An arginine projects from a helix of PG_1777, an Fe-S protein maturation auxiliary factor from Porphyromonas gingivalis. Acidic and hydrophobic side chains surround it, and a strand runs alongside. This is the surface that the antibody Fv below addresses.

Target: MNNEFLQTEEDIVRMLRTVYDPEIPVNVYDLGLIYNVDVGADGFVTVTMTLTAPNCPAADFIIEDVRMKVESVKGVKGVKIDLTFEPEWNKDMMSEEAMLELGFL

Starting design: VH: EVTLKESGPALVKPTQTLTLTCTFSGFSLDDVGLAVGWIRQPPGKALEWLANIDYKDEKYYNPSLKNRLTISKDTSKNQVVLTMTNMDPVDTATYYCARGTGNLISVWGQGTMVTVSS VL: DIQMTQSPSSLSASVGDRVTITCLASEDIGISLAWYQQKPGKAPKLLIYAASALASGVPSRFSGSGSGTDYTLTISSLQPEDFATYYCQQNKDTPLTFGGGTKVEIK

The predicted pose of the binder on its target:
Amino acid sequence: MNNEFLQTEEDIVRMLRTVYDPEIPVNVYDLGLIYNVDVGADGFVTVTMTLTAPNCPAADFIIEDVRMKVESVKGVKGVKIDLTFEPEWNKDMMSEEAMLELGFL
Amino acid sequence: EVTLKESGPALVKPTQTLTLTCTFSGFSLDDVGLAVGWIRQPPGKALEWLANIDYKDEKYYNPSLKNRLTISKDTSKNQVVLTMTNMDPVDTATYYCARGTGNLISVWGQGTMVTVSS
Amino acid sequence: DIQMTQSPSSLSASVGDRVTITCLASEDIGISLAWYQQKPGKAPKLLIYAASALASGVPSRFSGSGSGTDYTLTISSLQPEDFATYYCQQNKDTPLTFGGGTKVEIK
Repeated sequence: MNNEFLQTEEDIVRMLRTVYDPEIPVNVYDLGLIYNVDVGADGFVTVTMTLTAPNCPAADFIIEDVRMKVESVKGVKGVKIDLTFEPEWNKDMMSEEAMLELGFL
Repeated sequence: EVTLKESGPALVKPTQTLTLTCTFSGFSLDDVGLAVGWIRQPPGKALEWLANIDYKDEKYYNPSLKNRLTISKDTSKNQVVLTMTNMDPVDTATYYCARGTGNLISVWGQGTMVTVSS
Repeated sequence: DIQMTQSPSSLSASVGDRVTITCLASEDIGISLAWYQQKPGKAPKLLIYAASALASGVPSRFSGSGSGTDYTLTISSLQPEDFATYYCQQNKDTPLTFGGGTKVEIK
């Protein structure tokens, strides 16, 4: 069974839930900023992600935090961040819990 | 796993040029936002930033060391090279290479001790 | 150039004590402030970035606070492995500058 890859991906998601935009009290995963996490068989991980706006002043902080948190996961040998604005982020990409936290529900 | 390792001479004579190479793995310096730089620490003293080179090949130098520093990269070899001219005994220090995003320094190499003496 | 003034330069404390280290910037650096731990003979290790964000793998007894010019690193309950020198560093503008360090000795 591929339990090792499933555990690594679960650990990555756990770490991503500790990453916050400094101005938004919701982690980047529940905010819907992480479009994809691809864990390679060689242990190299590609995180496809976006920001709430292209000129986000916290961009460097968020990207660095994502990179360091994913790099810290057991089994991860390297991380590539693929920053994209296609599709554009919108508030409907948030989890239900994030919507409640921010008062949209 | 992200690693950085410094290599170069342990002993340099005054007036000589020091060349240090940082070889790293677990990331590419082409990735958005990344930079690699150099920091030194004289024995028992504080840390001093020297230079950075980023993913766009932009270079930044500590102005207190004016025309003594040159930094370059070879992304295909995962290497960054620092050259420091006119070495003096006061330049005796441990030299670290480090990776960061923008101006944030996040991951450090183990350091290499460089002694400058006659 | 932005100067970083760190205090105290050294301190001694017992295991279990709350320890506070202060860093002052010569101008407004917002949250562009990092803290490093360095043990003897080792490279520095990132503890805190963006003034208050805990780096991965760093124990929760470490915390950072501050914005603007005044910053604090707190160790809520000092442990034997926390014997080290601590540095603050501003990362708003080049030249990147470090505080002078705080040596924490355990009684």

All structures and shifts in binding described here are computed, and none has been checked by experiment. Numbering is sequential along each chain, not by an antibody scheme. Antibody residues carry VH or VL, and the others, such as that arginine, Arg67, belong to the target.

What does VH L104N do in CDR-H3? Predicted affinity is higher than at the start, and this becomes the working design. Leucine only rests against Glu64, whereas asparagine keeps that contact and adds a hydrogen bond. An amide probably suits the neighboring carboxylate better than a hydrocarbon does.

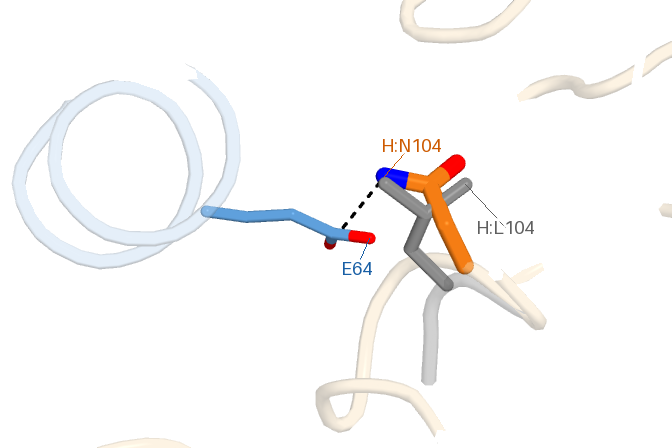
VH L104N beside Glu64, with the old side chain in gray, the new one in orange and the target in blue. The close-ups each come from a single predicted structure, whose polar contacts are dashed; the description keeps to bonds found in a majority of the models.

How does VH V32F, in CDR-H1, fare? It scores below the working design, so valine stays. Both residues make a backbone hydrogen bond to Arg67 and touch Leu83, but the ring trades Ile81 for Ile63. Nearby contacts rearrange, and VH Thr101 loses its hydrogen bond to Glu64, suggesting that the extra bulk is hard to accommodate.

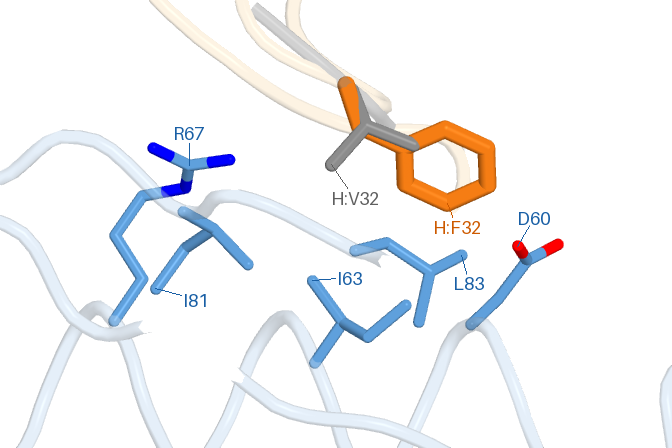
VH V32F among Asp60, Ile63, Arg67, Ile81 and Leu83.

What comes of VL S56V in CDR-L2? Predicted affinity is slightly higher, and the replacement is kept. Serine's hydrogen bond to Ser72 gives way to valine lying against both Lys69 and Ser72. Covering more of the helix may just outweigh a polar bond that water can also supply.

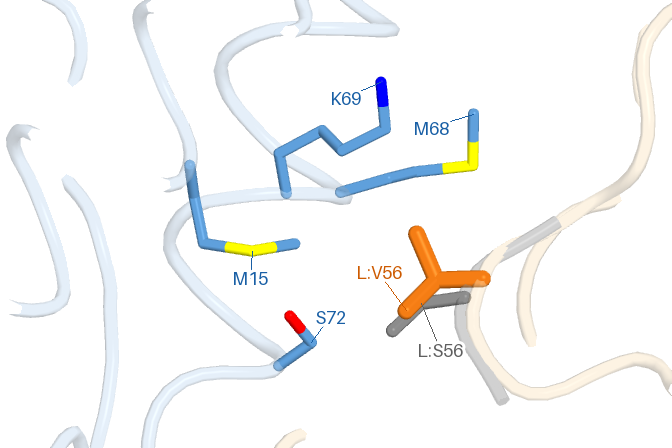
VL S56V with Met15, Met68, Lys69 and Ser72.

What if one framework aromatic replaces another, as in VL Y49W? The design scores below the working one and is dropped. Tyrosine lies against Phe61 and Met68 and hydrogen bonds to Asp65. With tryptophan, the antibody is modelled in a different pose, where the ring meets Ile24 and Trp89. The larger ring, which lacks the hydroxyl, may not fit the original spot.

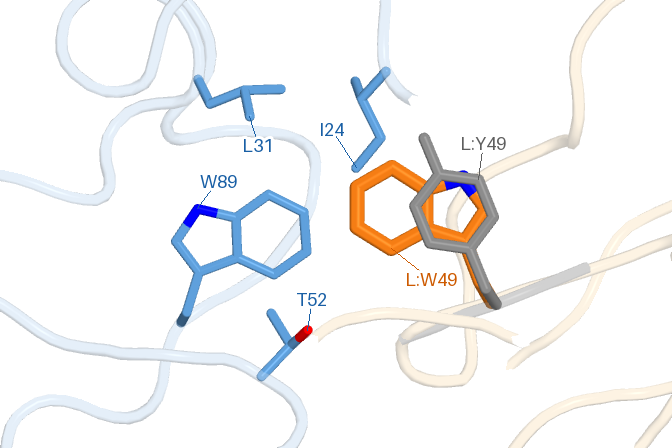
VL Y49W, with the old binder overlaid on the new pose, near Ile24, Leu31, Thr52 and Trp89.

How does CDR-H1 respond to VH D31Y? Predicted affinity is far lower, and aspartate remains. Aspartate forms a salt bridge with Arg67, touches Lys80 and hydrogen bonds to the backbone of Ile81. The tyrosine design cannot be placed reliably, so its contacts are unknown, but a bulky neutral ring is unlikely to do the work of a short carboxylate.

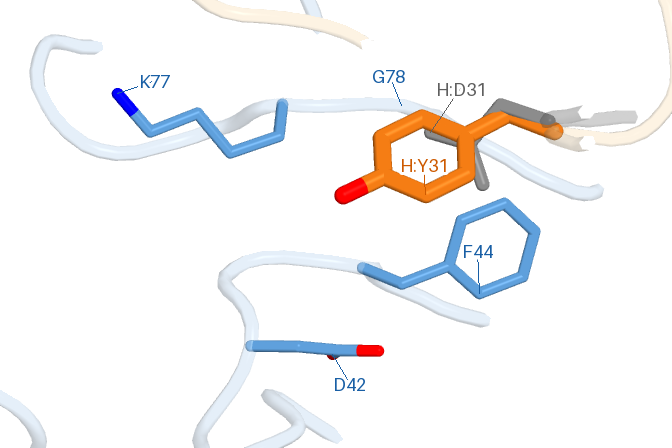
VH D31Y, with the old binder overlaid on the new pose, near Asp42, Phe44, Lys77 and Gly78.

Where does VH T101Y, in CDR-H3, leave the design? It scores below the working design and is set aside. Threonine touches Glu64, while tyrosine reaches Asp60 and Ile63 as well. However, VH Val32 loses Leu83 and VH Ser106 loses Met68, so the ring may make room for itself at its neighbors' expense.

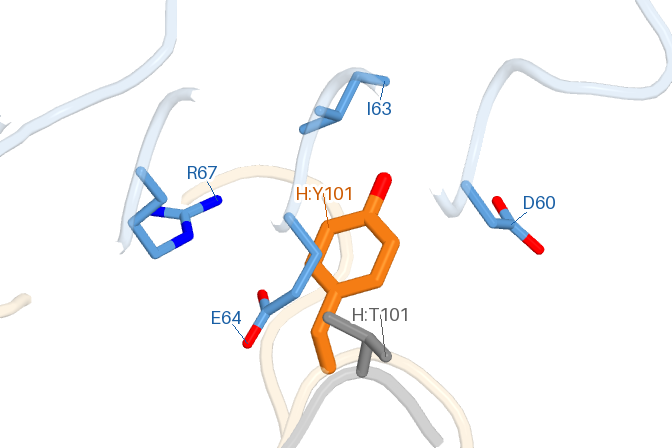
VH T101Y with Asp60, Ile63, Glu64 and Arg67.

What happens when VH G26N adds a side chain to CDR-H1? The result scores slightly above the working design and takes its place. Glycine makes a backbone-to-backbone hydrogen bond with Val79; asparagine instead leans on Phe44 and Lys77. The added surface may explain the small gain, although VH Val32 slips away from Leu83.

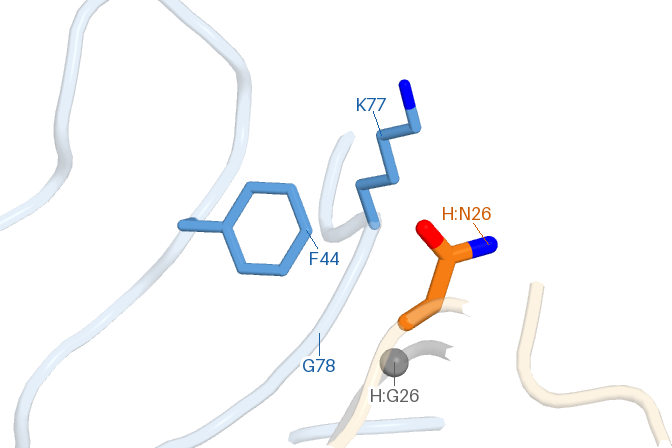
VH G26N beside Phe44, Lys77 and Gly78.

What about VH D31E, which keeps the charge and adds one methylene? Predicted affinity is much lower, so the replacement is discarded. No dependable pose emerges to compare with aspartate's contacts to Arg67, Lys80 and Ile81. Together with the tyrosine result, this suggests that charge alone is insufficient: reaching both the arginine and the strand backbone may take aspartate's exact length.

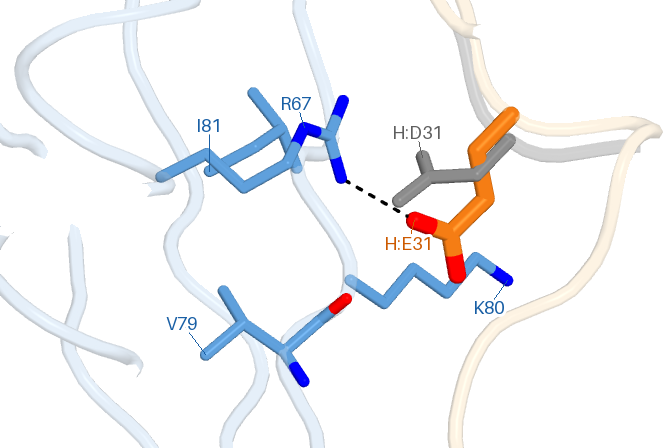
VH D31E with Arg67, Val79, Lys80 and Ile81.

How does a longer aliphatic side chain, VH V32L, compare? It scores below the working design, which retains valine. Leucine keeps the backbone bond to Arg67 and meets Ile63 and Leu83 instead of Ile81. Next door, VH Asp31 loses both its salt bridge and its bond to Ile81, a plausible source of the decline.

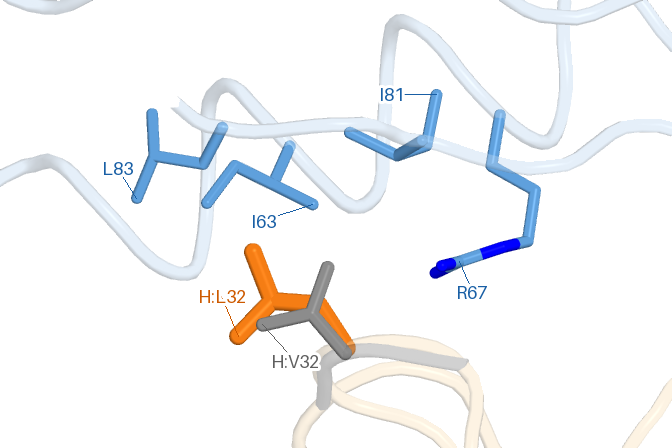
VH V32L among Ile63, Arg67, Ile81 and Leu83.

What does VH V32F do now that VH Asn26 and VL Val56 are present? Predicted affinity is again lower, and valine stays. Like leucine, phenylalanine exchanges Ile81 for Ile63 and Leu83, while VH Asp31 lets go of Arg67, Lys80 and Ile81. Both larger side chains seem to disturb the polar contacts around them.

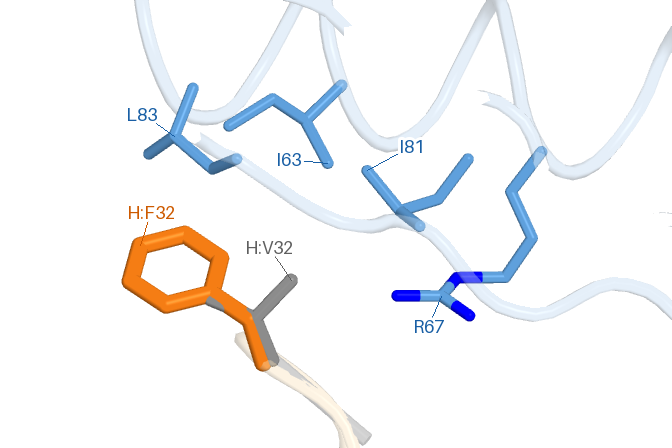
VH V32F with Ile63, Arg67, Ile81 and Leu83.

And how does VH T101Y behave with VH Asn26 in place? It scores far below the working design and is not kept. Here threonine both touches Glu64 and hydrogen bonds to it. The tyrosine design has no trustworthy pose, so contacts cannot explain why the penalty is larger this time.

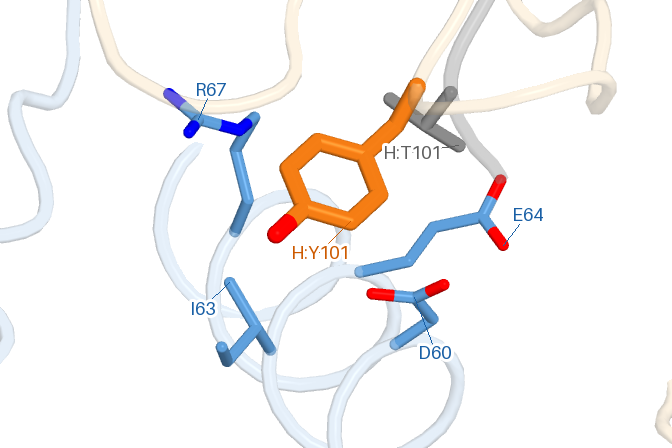
VH T101Y near Asp60, Ile63, Glu64 and Arg67.

What if VH T101G removes that side chain altogether? Predicted affinity is higher, and glycine joins the working design. It only grazes Glu64, and both threonine's hydrogen bond to that residue and the one from VH Asn104 disappear. In exchange, VH Val32 gains Ile63 and Leu83, and VL Tyr49 settles against Asp65. Less bulk here may let the rest of the interface sit closer, which also fits the tyrosine results.

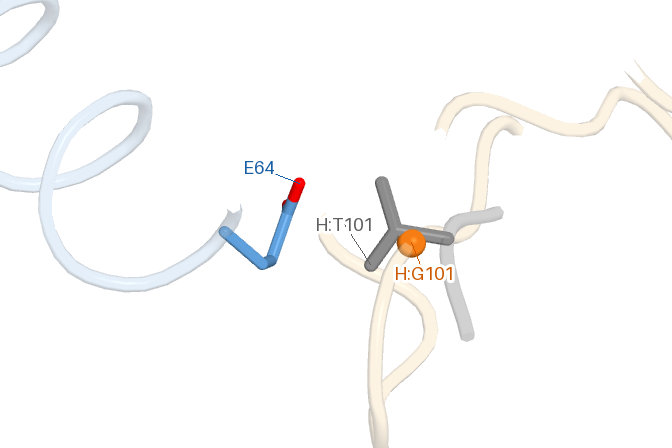
VH T101G beside Glu64.

What follows when VH N26G restores the original glycine in CDR-H1? The design scores below the working one, so asparagine is retained. Its contacts with Phe44 and Lys77 give way to faint brushes with Glu71, Lys77, Gly78 and Val79. Despite some new contacts elsewhere, VH Glu1 loses its backbone bond to Lys77, and VH Val32 loses Ile63 and Leu83. Asparagine may help seat the loop.

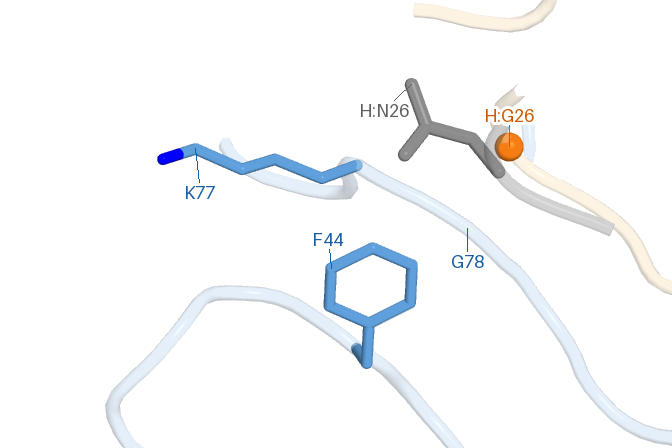
VH N26G with Phe44, Lys77 and Gly78.

What is the effect of VL A50I in CDR-L2? Predicted affinity is about the same, and alanine stays. Either residue rests on Phe61, so the larger one finds no new partner, while VH Val32 loses touch with Ile63.

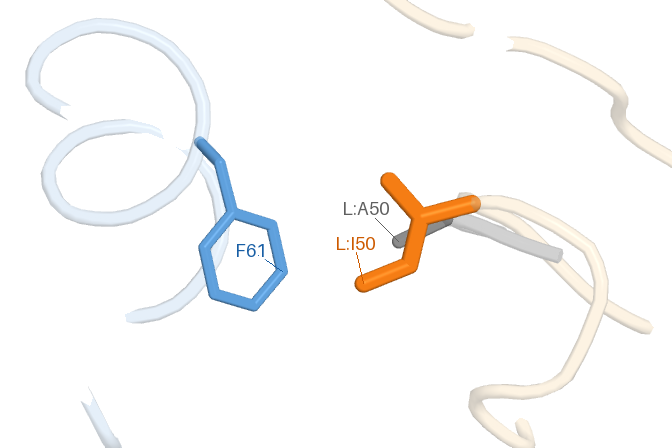
VL A50I beside Phe61.

The best design combines VH G26N, T101G and L104N with VL S56V. It scores far above the start, and its interface is predicted with moderate confidence.

Final design: VH: EVTLKESGPALVKPTQTLTLTCTFSNFSLDDVGLAVGWIRQPPGKALEWLANIDYKDEKYYNPSLKNRLTISKDTSKNQVVLTMTNMDPVDTATYYCARGGGNNISVWGQGTMVTVSS VL: DIQMTQSPSSLSASVGDRVTITCLASEDIGISLAWYQQKPGKAPKLLIYAASALAVGVPSRFSGSGSGTDYTLTISSLQPEDFATYYCQQNKDTPLTFGGGTKVEIK

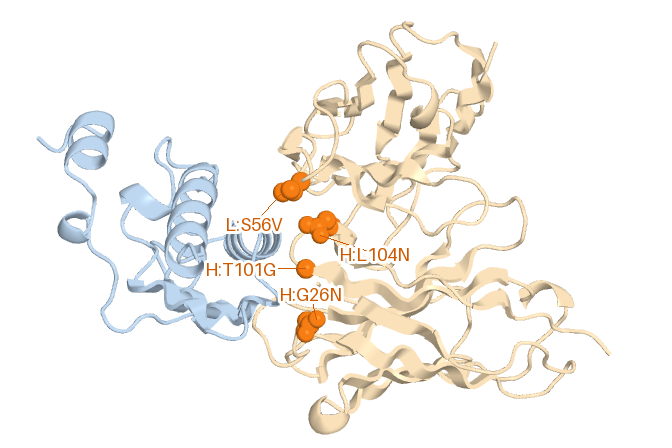
The whole final complex, with the target in pale blue, the antibody in pale orange and side chains that differ from the start as orange spheres.

Against this target, the predictions favor a binder built around Arg67. A short acid, VH Asp31, links that arginine to the backbone of Ile81, and a compact hydrophobe, VH Val32, fits against Ile63, Ile81 and Leu83. VH Leu34 on Arg67 and the salt bridge from VH Arg99 to Glu71 also take part, though neither is varied. Along the helix, VL Tyr49 offers a ring to Phe61 and Met68 and a hydrogen bond to Asp65.

Around this core, the predictions prefer glycine at VH 101 and asparagine at VH 104, although the latter ends up against Met68 without its bond to Glu64. They also favor asparagine at VH 26 and, slightly, valine at VL 56, while VL 50 accepts alanine or isoleucine. They disfavor a longer or aromatic residue at VH 31, tryptophan at VL 49, and added bulk at VH 32 or VH 101, where a side chain can gain contacts of its own while costing its neighbors theirs.